Walking through an antibody Fv against a STAS domain, one variant at a time

The target is a STAS domain-containing protein from Bacillota; STAS domains take their name from sulfate transporters and anti-sigma factor antagonists. No binding was measured for this document: the structures and the effects alike are computed.

Target sequence: MMKINVCNLDRFFQVVNSCEHPVKLVVSETSAEDLRGNVFVQNLLKDMQDGFTELNIETENSVDAMSLLRFMMEDGKNPEGCKDASLVTAA

Starting design, heavy chain (HC) and light chain (LC): VH: EVQLVESGGGLVQPGGSLRLSCAASGFTDSISIMHWVRQAPGKGLEWVAYIFEIIKRKSYADSVKGRFTISADTSKNTAYLQMNSLRAEDTAVYYCAREEFYSPDNRISTYWGQGTLVTVSS VL: DIQMTQSPSSLSASVGDRVTITCRASQSVGNFLAWYQQKPGKAPKLLIYSASRLQSGVPSRFSGSRSGTDFTLTISSLQPEDFATYYCQQMERSRYTFGQGTKVEIK

Modelled complex:
């Protein structure tokens, strides 16, 4: 399990969607949901975002984990992307 | 089978404090947001606060900001509303509501408790 | 905050009538709008979510629609159990607001 603070959720989900193995959002002690291609949950998270958003993520693949860590380091360099996280809407 | 039960309502003087609880039972482990909504006698519904524990996000209506605090204890499936510096206009029935998100079919469901009465009066 | 203006504030109707209730949002809320029914002394009950999707167990005589920032709840043939107060609620941008309510009374 890894704890990620995400500013740019759109780019985060692009990285997530490119992963070859499940990238799971921890929902409870006994439940986690694969985020890859899960537009409904991805849109919910983007809609509810206000600034940096803390996510608890499960991944079992080291290549995918490194992609997510690389994203996190790059995302942290450009905090200006967090200025208006509430504007993303879907119909 | 699912149930939300509010408790902790009562009579309190202006400036006092009260803590409401909302115990959830029978729900599956789904992505959910817990809400407090209040209704003053003879008036419409007013959203008060929510907690989205999965992302540690809380939000409050302007009328209660700085006075009320929402929290959750996921091990007990219980949400709380700590109400401080109570005013007469806070008198209402307080409902908890659970908003659930089911990703397979993009379905949203909202479940409500029966409410607990808070009266702020000298 | 996004203001929801609900109309009418009340209406009288007979069993079998077609009833229409509207909500207007002060700015775009997309499809993030729900409709609730509340009877005296009871908690609200969800009827419609995402502007037009019927909640499980709600009769098909209820329907919702959207045109821009205008949202409509329609009851195609009013039944005795439908006399209640109806609320819209917007759920956009992590802020939740209710309309003022519409009381549906027996004529």
């Amino acid at each position: 399990m890894m704890k990620i603070n995400v500013c740019n959720l759109d780019r985060f989900f692009q990285v997530v969607n490119s992963c070859e193995h499940p990238v799971k959002l921890v929902v409870s002690e006994t439940s986690a949901e694969d985020l890859r291609g899960n537009v409904f949950v991805q849109n919910l998270l983007k809609d509810m975002q206000d600034g940096f958003t803390e996510l608890n993520i499960e991944t079992e693949n080291s290549v995918d984990a490194m992609s997510l860590l690389r994203f996190m380091m790059e995302d942290g360099k450009n905090p200006e992307g967090c200025k208006d996280a509430s504007l993303v809407t879907a119909a | 089978e699912v149930q939300l039960v509010e408790s902790g309502g009562g009579l309190v003087q202006p400036g006092g404090s009260l803590r409401l609880s909302c115990a959830a039972s029978g729900f599956t482990d789904s992505i959910s947001i817990m809400h407090w909504v209040r209704q003053a006698p003879g008036k419409g519904l007013e959203w008060v606060a929510y907690i989205f524990e999965i992302i540690k996000r809380k939000s409050y209506a302007d009328s209660v900001k700085g006075r009320f605090t929402i929290s959750a204890d996921t091990s007990k499936n219980t949400a709380y509303l700590q109400m401080n510096s109570l005013r007469a206009e806070d008198t209402a029935v307080y409902y908890c509501a659970r908003e659930e998100f089911y990703s397979p079919d993009n379905r949203i469901s909202t479940y409500w408790g029966q409410g607990t009465l808070v009266t702020v009066s000298s | 905050d996004i203001q929801m203006t609900q109309s009418p504030s009340s209406l009288s109707a007979s069993v079998g009538d077609r009833v229409t209730i509207t909500c207007r949002a002060s700015q775009s809320v997309g499809n993030f709008l729900a409709w609730y029914q509340q009877k005296p002394g009871k908690a609200p009950k969800l009827l419609i979510y995402s502007a037009s999707r019927l909640q499980s167990g709600v009769p098909s005589r209820f329907s919702g629609s959207r045109s821009g920032t205008d949202f409509t709840l329609t009851i195609s043939s009013l039944q005795p159990e439908d006399f209640a107060t109806y609320y819209c609620q917007q759920m956009e941008r992590s802020r939740y607001t209710f309309g003022q309510g519409t009381k549906v009374e027996i004529k």

Residues are numbered sequentially along each chain, not by an antibody scheme. In the starting model, the HC covered most of the site. From CDR-H1 and CDR-H2, I31 and I54 lay against the target strand residues L25 and V27, while I33, Y50, F52 and I55 met the helix around target M48. HC R57 paired with target D50. In CDR-H3, F101, N106 and I108 contacted target F40, and S103 hydrogen-bonded to target E33. The LC sat at the edge: S94 hydrogen-bonded to the backbone of target D47 and M48, and E92 lay near D47, both of them acidic.

The first variant carried a single mutation in CDR-H2, HC I55V. Its modelled interface deteriorated sharply, and the incumbent stayed. I55 had packed on target M48 and T53; with valine, the model could not settle on a reliable pose. Valine is smaller, so it may have filled this spot less well, though without a trusted pose the contacts cannot confirm that.

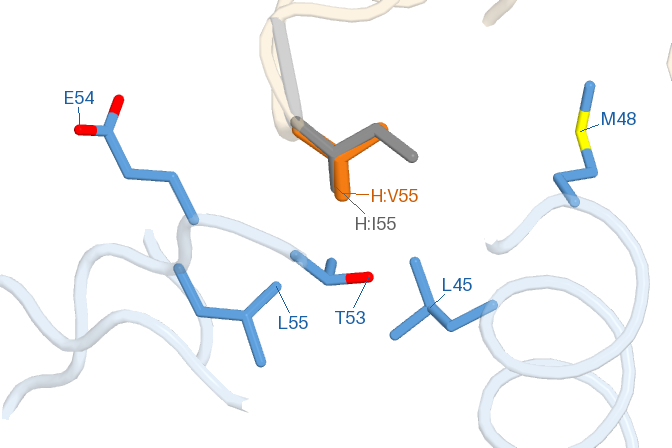
HC I55V in close-up, with the old side chain gray, the new one orange and target residues, including M48 and T53, blue. These views use one predicted model apiece and draw its polar contacts as dashes; only those that persist from model to model count as bonds in the text.

Next came three CDR-H2 mutations, HC I54T/K56R/R57K. The variant came out behind in the prediction. K57 kept the salt bridge to target D50, and R56 gained one with target E54, where K56 had made only slight contact. T54, however, kept target L25 and lost V27. Threonine is shorter and more polar than isoleucine, which probably suited this greasy patch less, although the three changes were not separated.

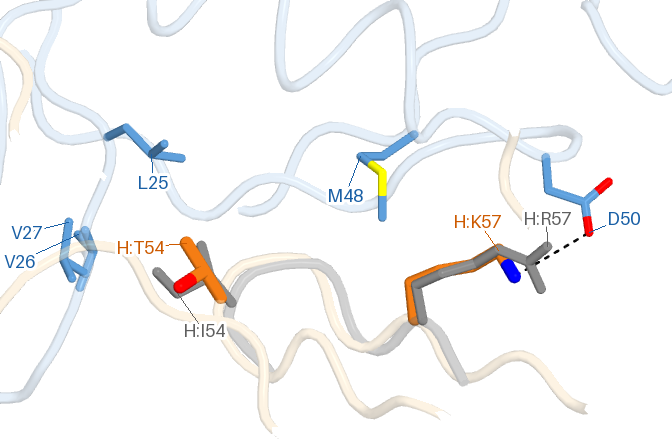
HC I54T and R57K near target L25, V27 and D50.

The next variant joined two CDR-H3 mutations to one in CDR-L3: HC S103L/I108L and LC S94T. It was predicted to be severely harmful, with no dependable placement on the target. The incumbent's S103 had hydrogen-bonded to target E33, I108 had packed on F40, and LC S94 had bonded to the backbone of D47 and M48. Leucine cannot make a side-chain hydrogen bond, so S103L is a plausible contributor, but not a proven one.

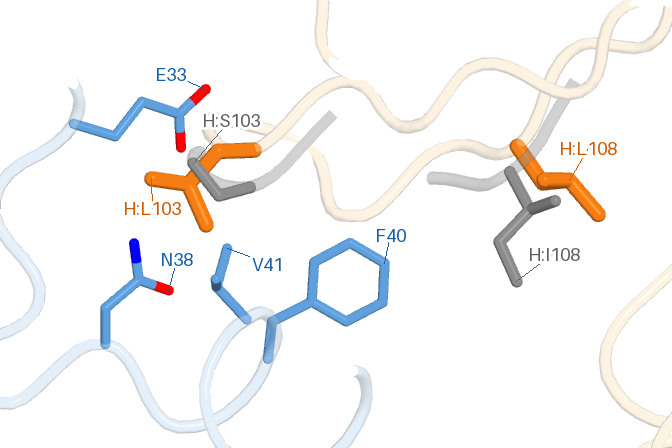
HC S103L and I108L laid onto the earlier design's pose, near target E33 and F40.

HC Y50F/F52W and LC S94A were then tried together. The modelled interface deteriorated, and the incumbent was kept. F50 still packed on target M48, and W52 added V41 to the L44, L45 and M48 contacts of F52. But the pose shifted: HC I33 lost M48, HC D29 lost its hydrogen bond to T30, and A94 kept only a bond from its own backbone to D47. The bulkier tryptophan may have pushed the binder out of place.

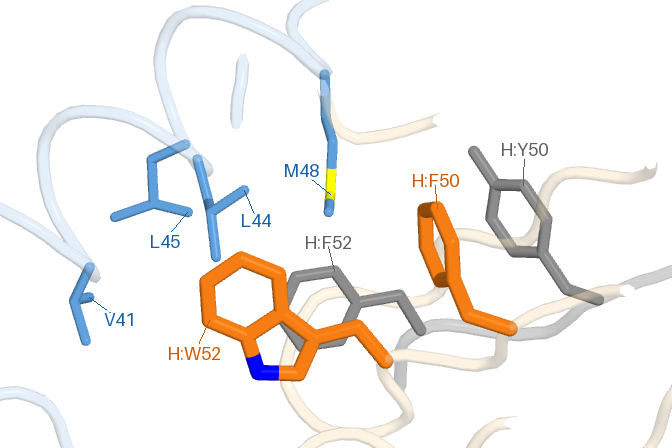
HC F52W and Y50F against target V41, L44, L45 and M48.

The following variant combined HC I54V/R57K/N106G. It was predicted to be harmless, neither gaining nor losing appreciably, so the incumbent was retained. V54 held both target L25 and V27, as I54 had. K57 gave up the salt bridge to target D50 but hydrogen-bonded to the backbone of M48, while G106 almost lost touch with F40. Valine's greasy side chain evidently still suited the strand, and the other changes may have offset one another.

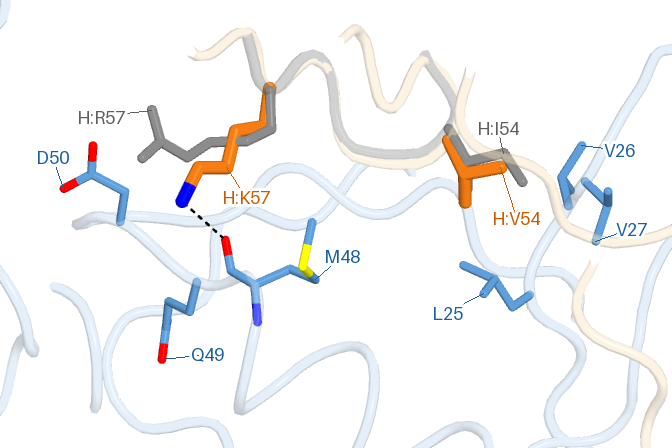
HC I54V and R57K beside target L25, V27, M48 and D50.

HC S103N/R107T and LC N31D made up the next variant, which came out behind in the prediction. N103 hydrogen-bonded to target N38 instead of E33. Position 107 grazed F40 before and after, and LC position 31 had no lasting contact either way. These contacts do not explain the loss, and no single mutation can be blamed.

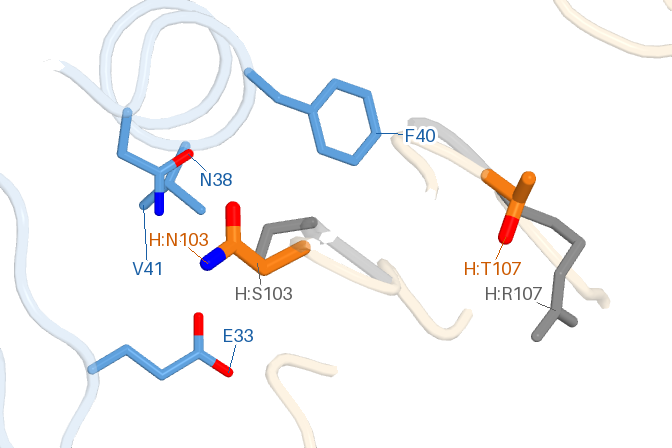
HC S103N and R107T near target E33, N38 and F40.

Three LC mutations followed: F32M/R93Y/S94I. The interface was predicted to deteriorate badly, without a trustworthy pose. In the incumbent, F32 had no steady contact and R93 only grazed target D47, but S94 hydrogen-bonded to the backbone of D47 and M48. Isoleucine cannot replace those side-chain bonds, and R93Y removed a positive charge near an acidic residue; either could have contributed.

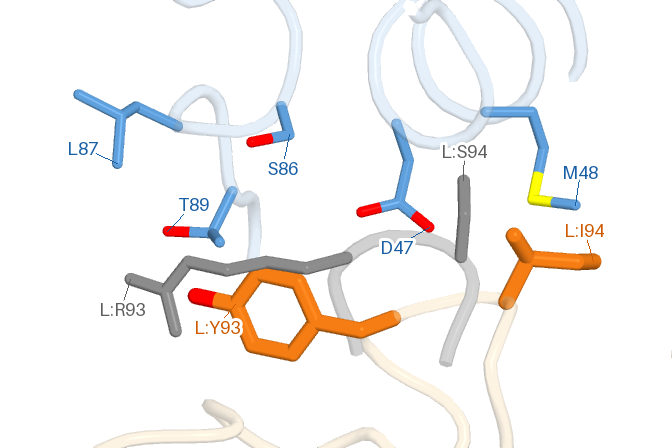
LC S94I and R93Y laid onto the earlier design's pose, near target D47 and M48.

The next variant paired HC K56R/N106E with LC E92F. The modelled interface improved, and all three mutations were carried into a new incumbent. R56 formed a salt bridge with target E54, and E106 still packed on F40. F92 replaced an acidic side chain near acidic D47 and packed on target T89 and A90 instead, while LC S28 gained a hydrogen bond to the backbone of A90. Relief of the like-charge clash is a reasonable explanation, but the three effects were not isolated; K56R had made the same salt bridge in an earlier variant that lost.

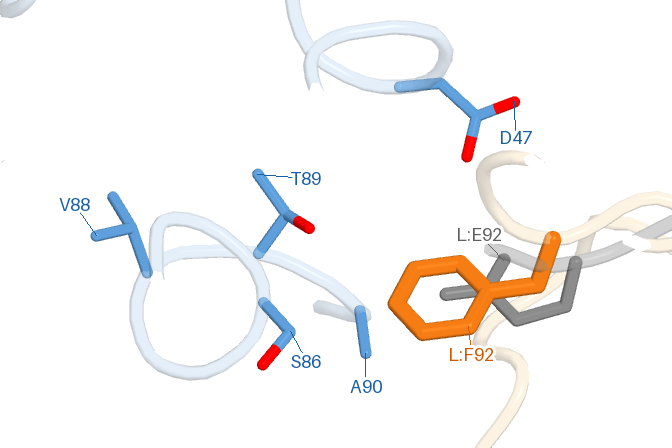
LC E92F near target D47, T89 and A90.

In this incumbent, HC S103 hydrogen-bonded to target N38 rather than E33. The next variant changed it along with two neighbors at the interface: HC Y50S/F101V/S103R. It was predicted to be severely harmful, and no pose could be relied on. Y50 had packed on target M48, and F101 on F40 and L44. Serine and valine are much smaller than the aromatics they replaced, so lost packing is a likely cause, though the share of each mutation is unknown.

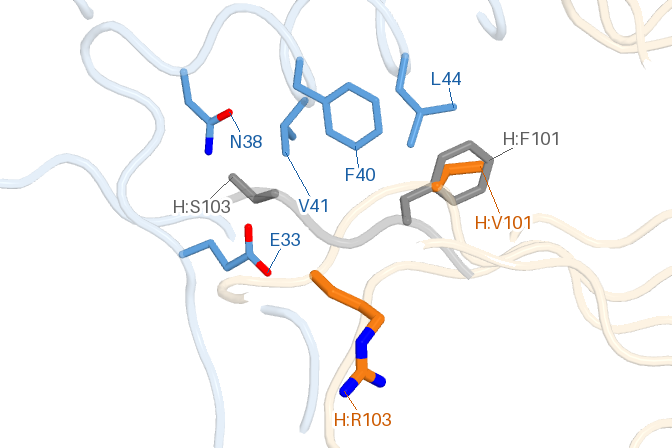
HC F101V and S103R laid onto the earlier design's pose, near target N38, F40 and L44.

HC I54Q was tested alone. It made no real difference in the prediction, and the incumbent remained. Q54 lost target L25 but kept V27 and added a hydrogen bond to the V27 backbone. That bond may have paid for the lost greasy contact, which would explain how a polar residue was tolerated here.

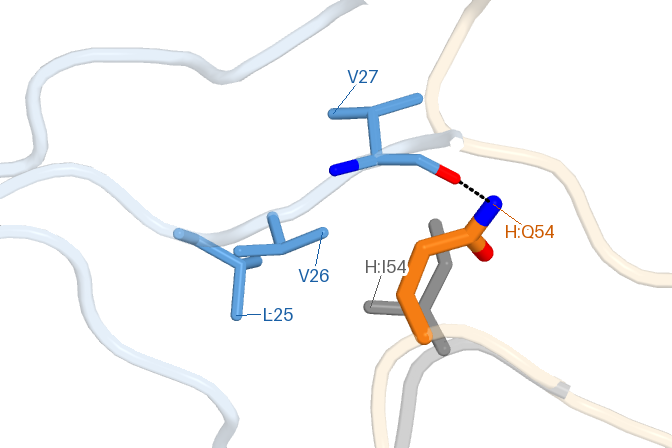
HC I54Q beside target L25 and V27.

The next variant carried HC D29W/I54T/F101M. Its interface came out far behind in the prediction. W29 lost the hydrogen bond to target T30, though it kept S31 and reached E33. T54 again lost V27, and M101 still packed on F40 and L44. Trading acidic D29 for a large aromatic at a polar stretch may have hurt, but the mutations arrived together.

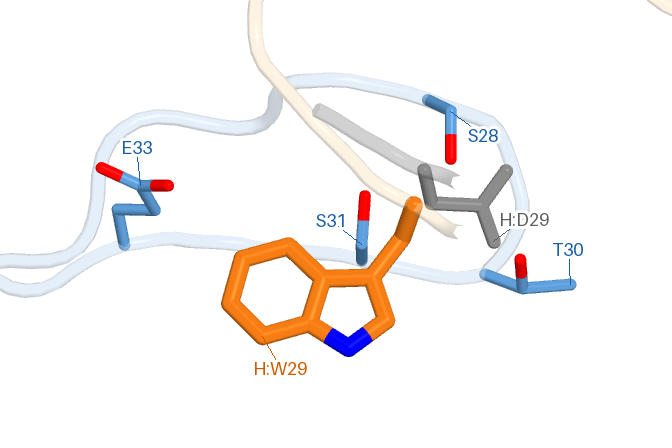
HC D29W near target S28, T30, S31 and E33.

HC I31V/F101L and LC G30E came next. The modelled interface deteriorated sharply, again with no pose to trust. I31 had packed on target V27, E33 and V41, and F101 on F40 and L44, whereas G30 only grazed A90. Both HC mutations reduced greasy bulk or aromaticity in the core of the contact, which may be why the variant failed.

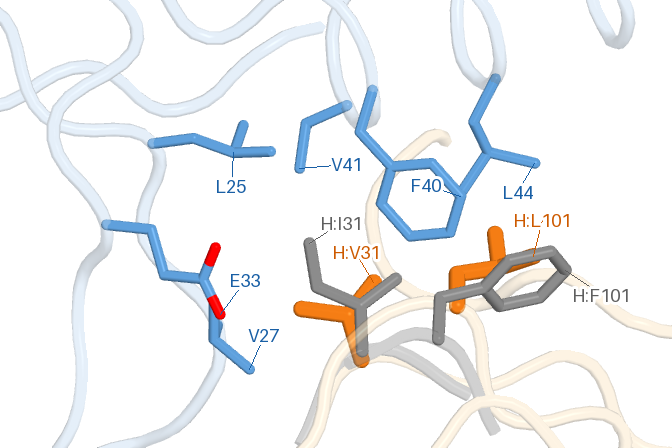
HC I31V and F101L laid onto the earlier design's pose, near target V27, F40, V41 and L44.

A single LC mutation, F32R, was then made in CDR-L1. It was predicted to be helpful, and R32 joined the incumbent. Both F32 and R32 packed on target D47, but arginine brings a positive charge to that acidic residue, a likely reason for the gain. LC F92 and R93 now contacted D47 too, and LC S94 hydrogen-bonded to D50. In exchange, HC F52 let go of L44 and L45, and HC R57 no longer packed on D50.

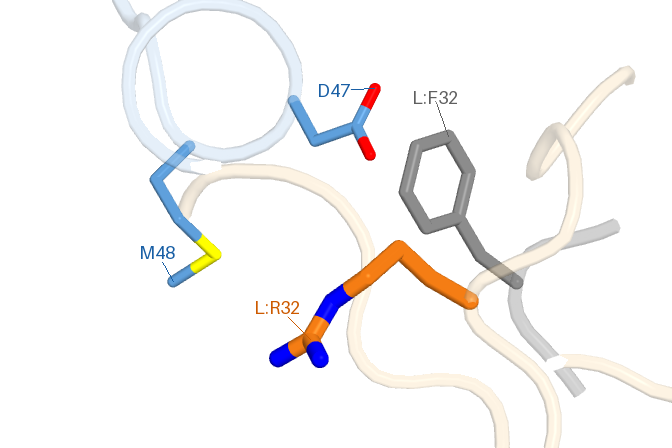
LC F32R near target D47 and M48.

LC Y96F followed, in CDR-L3. It was predicted to be neutral, leaving the incumbent in place. F96 packed on target M48 just as Y96 had, and HC F52 regained L44. The aromatic ring, rather than the hydroxyl, seems to be what matters here.

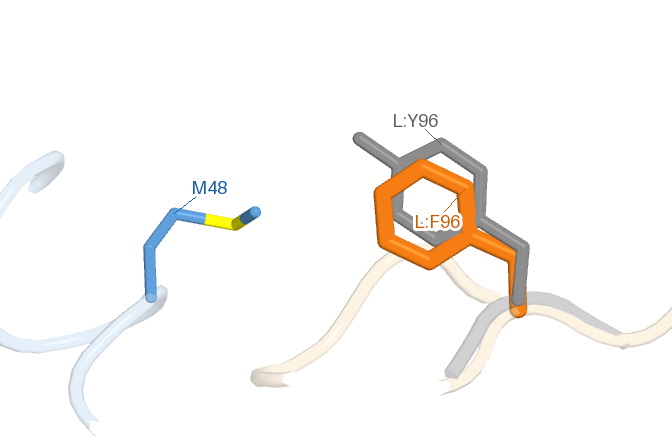
LC Y96F against target M48.

HC I55M returned to the first position tested. The prediction put it level with the incumbent, which was kept. M55 packed on target L45, M48, Q49 and T53, where I55 now met only T53. The wider contact brought no predicted gain, a reminder that more contacts need not mean a better interface.

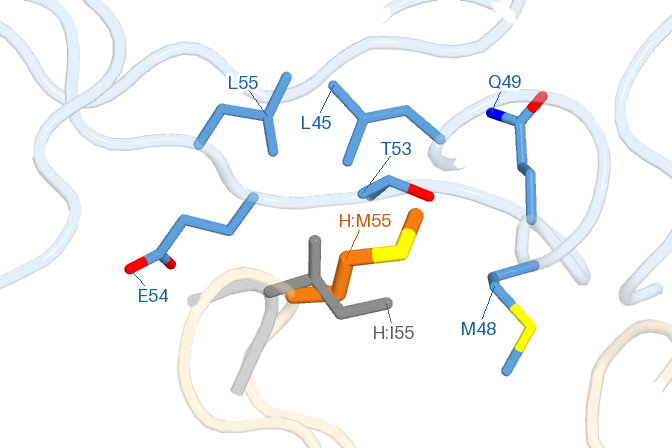
HC I55M among target L45, M48, Q49 and T53.

The overall best was therefore the variant that added LC F32R, carrying HC K56R/N106E and LC F32R/E92F. Its modelled interface was far better than that of the starting design.

Final design, heavy and light chains: VH: EVQLVESGGGLVQPGGSLRLSCAASGFTDSISIMHWVRQAPGKGLEWVAYIFEIIRRKSYADSVKGRFTISADTSKNTAYLQMNSLRAEDTAVYYCAREEFYSPDERISTYWGQGTLVTVSS VL: DIQMTQSPSSLSASVGDRVTITCRASQSVGNRLAWYQQKPGKAPKLLIYSASRLQSGVPSRFSGSRSGTDFTLTISSLQPEDFATYYCQQMFRSRYTFGQGTKVEIK

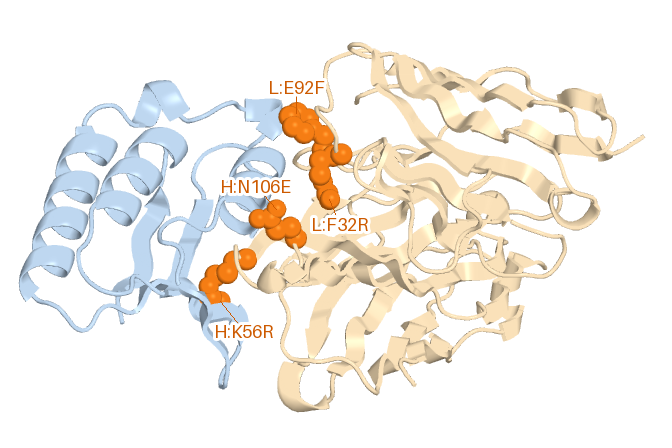
The whole final complex, target pale blue and binder pale orange, with the side chains that differ from the start as orange spheres.

What does this target want from a binder? The predictions favor a greasy HC center. At HC 101, which faces target F40 and L44, phenylalanine is the safest choice: valine, leucine and methionine all appeared in variants that lost heavily, though never alone. HC 54 favors a side chain that holds V27; isoleucine, valine and glutamine were all tolerated, while threonine lost V27 and came out behind both times, in company. HC 55 wants length: methionine matched isoleucine, but valine alone was predicted to be very harmful. HC 31 and HC 50 are best left greasy and aromatic, respectively, though the evidence there is mixed with other changes.

Around the acidic residues, the predictions favor positive or neutral side chains. LC R32 beside D47 has the clearest support, since it was tested alone. HC R56 opposite E54 and LC F92 in place of an acid are promising but unproven individually. HC S103 and LC S94 are best kept as small hydrogen-bonding residues, as every replacement tried there sat in a losing variant. LC 96 needs only an aromatic ring. Above all, avoid trimming the greasy contacts, and avoid placing acidic side chains near D47.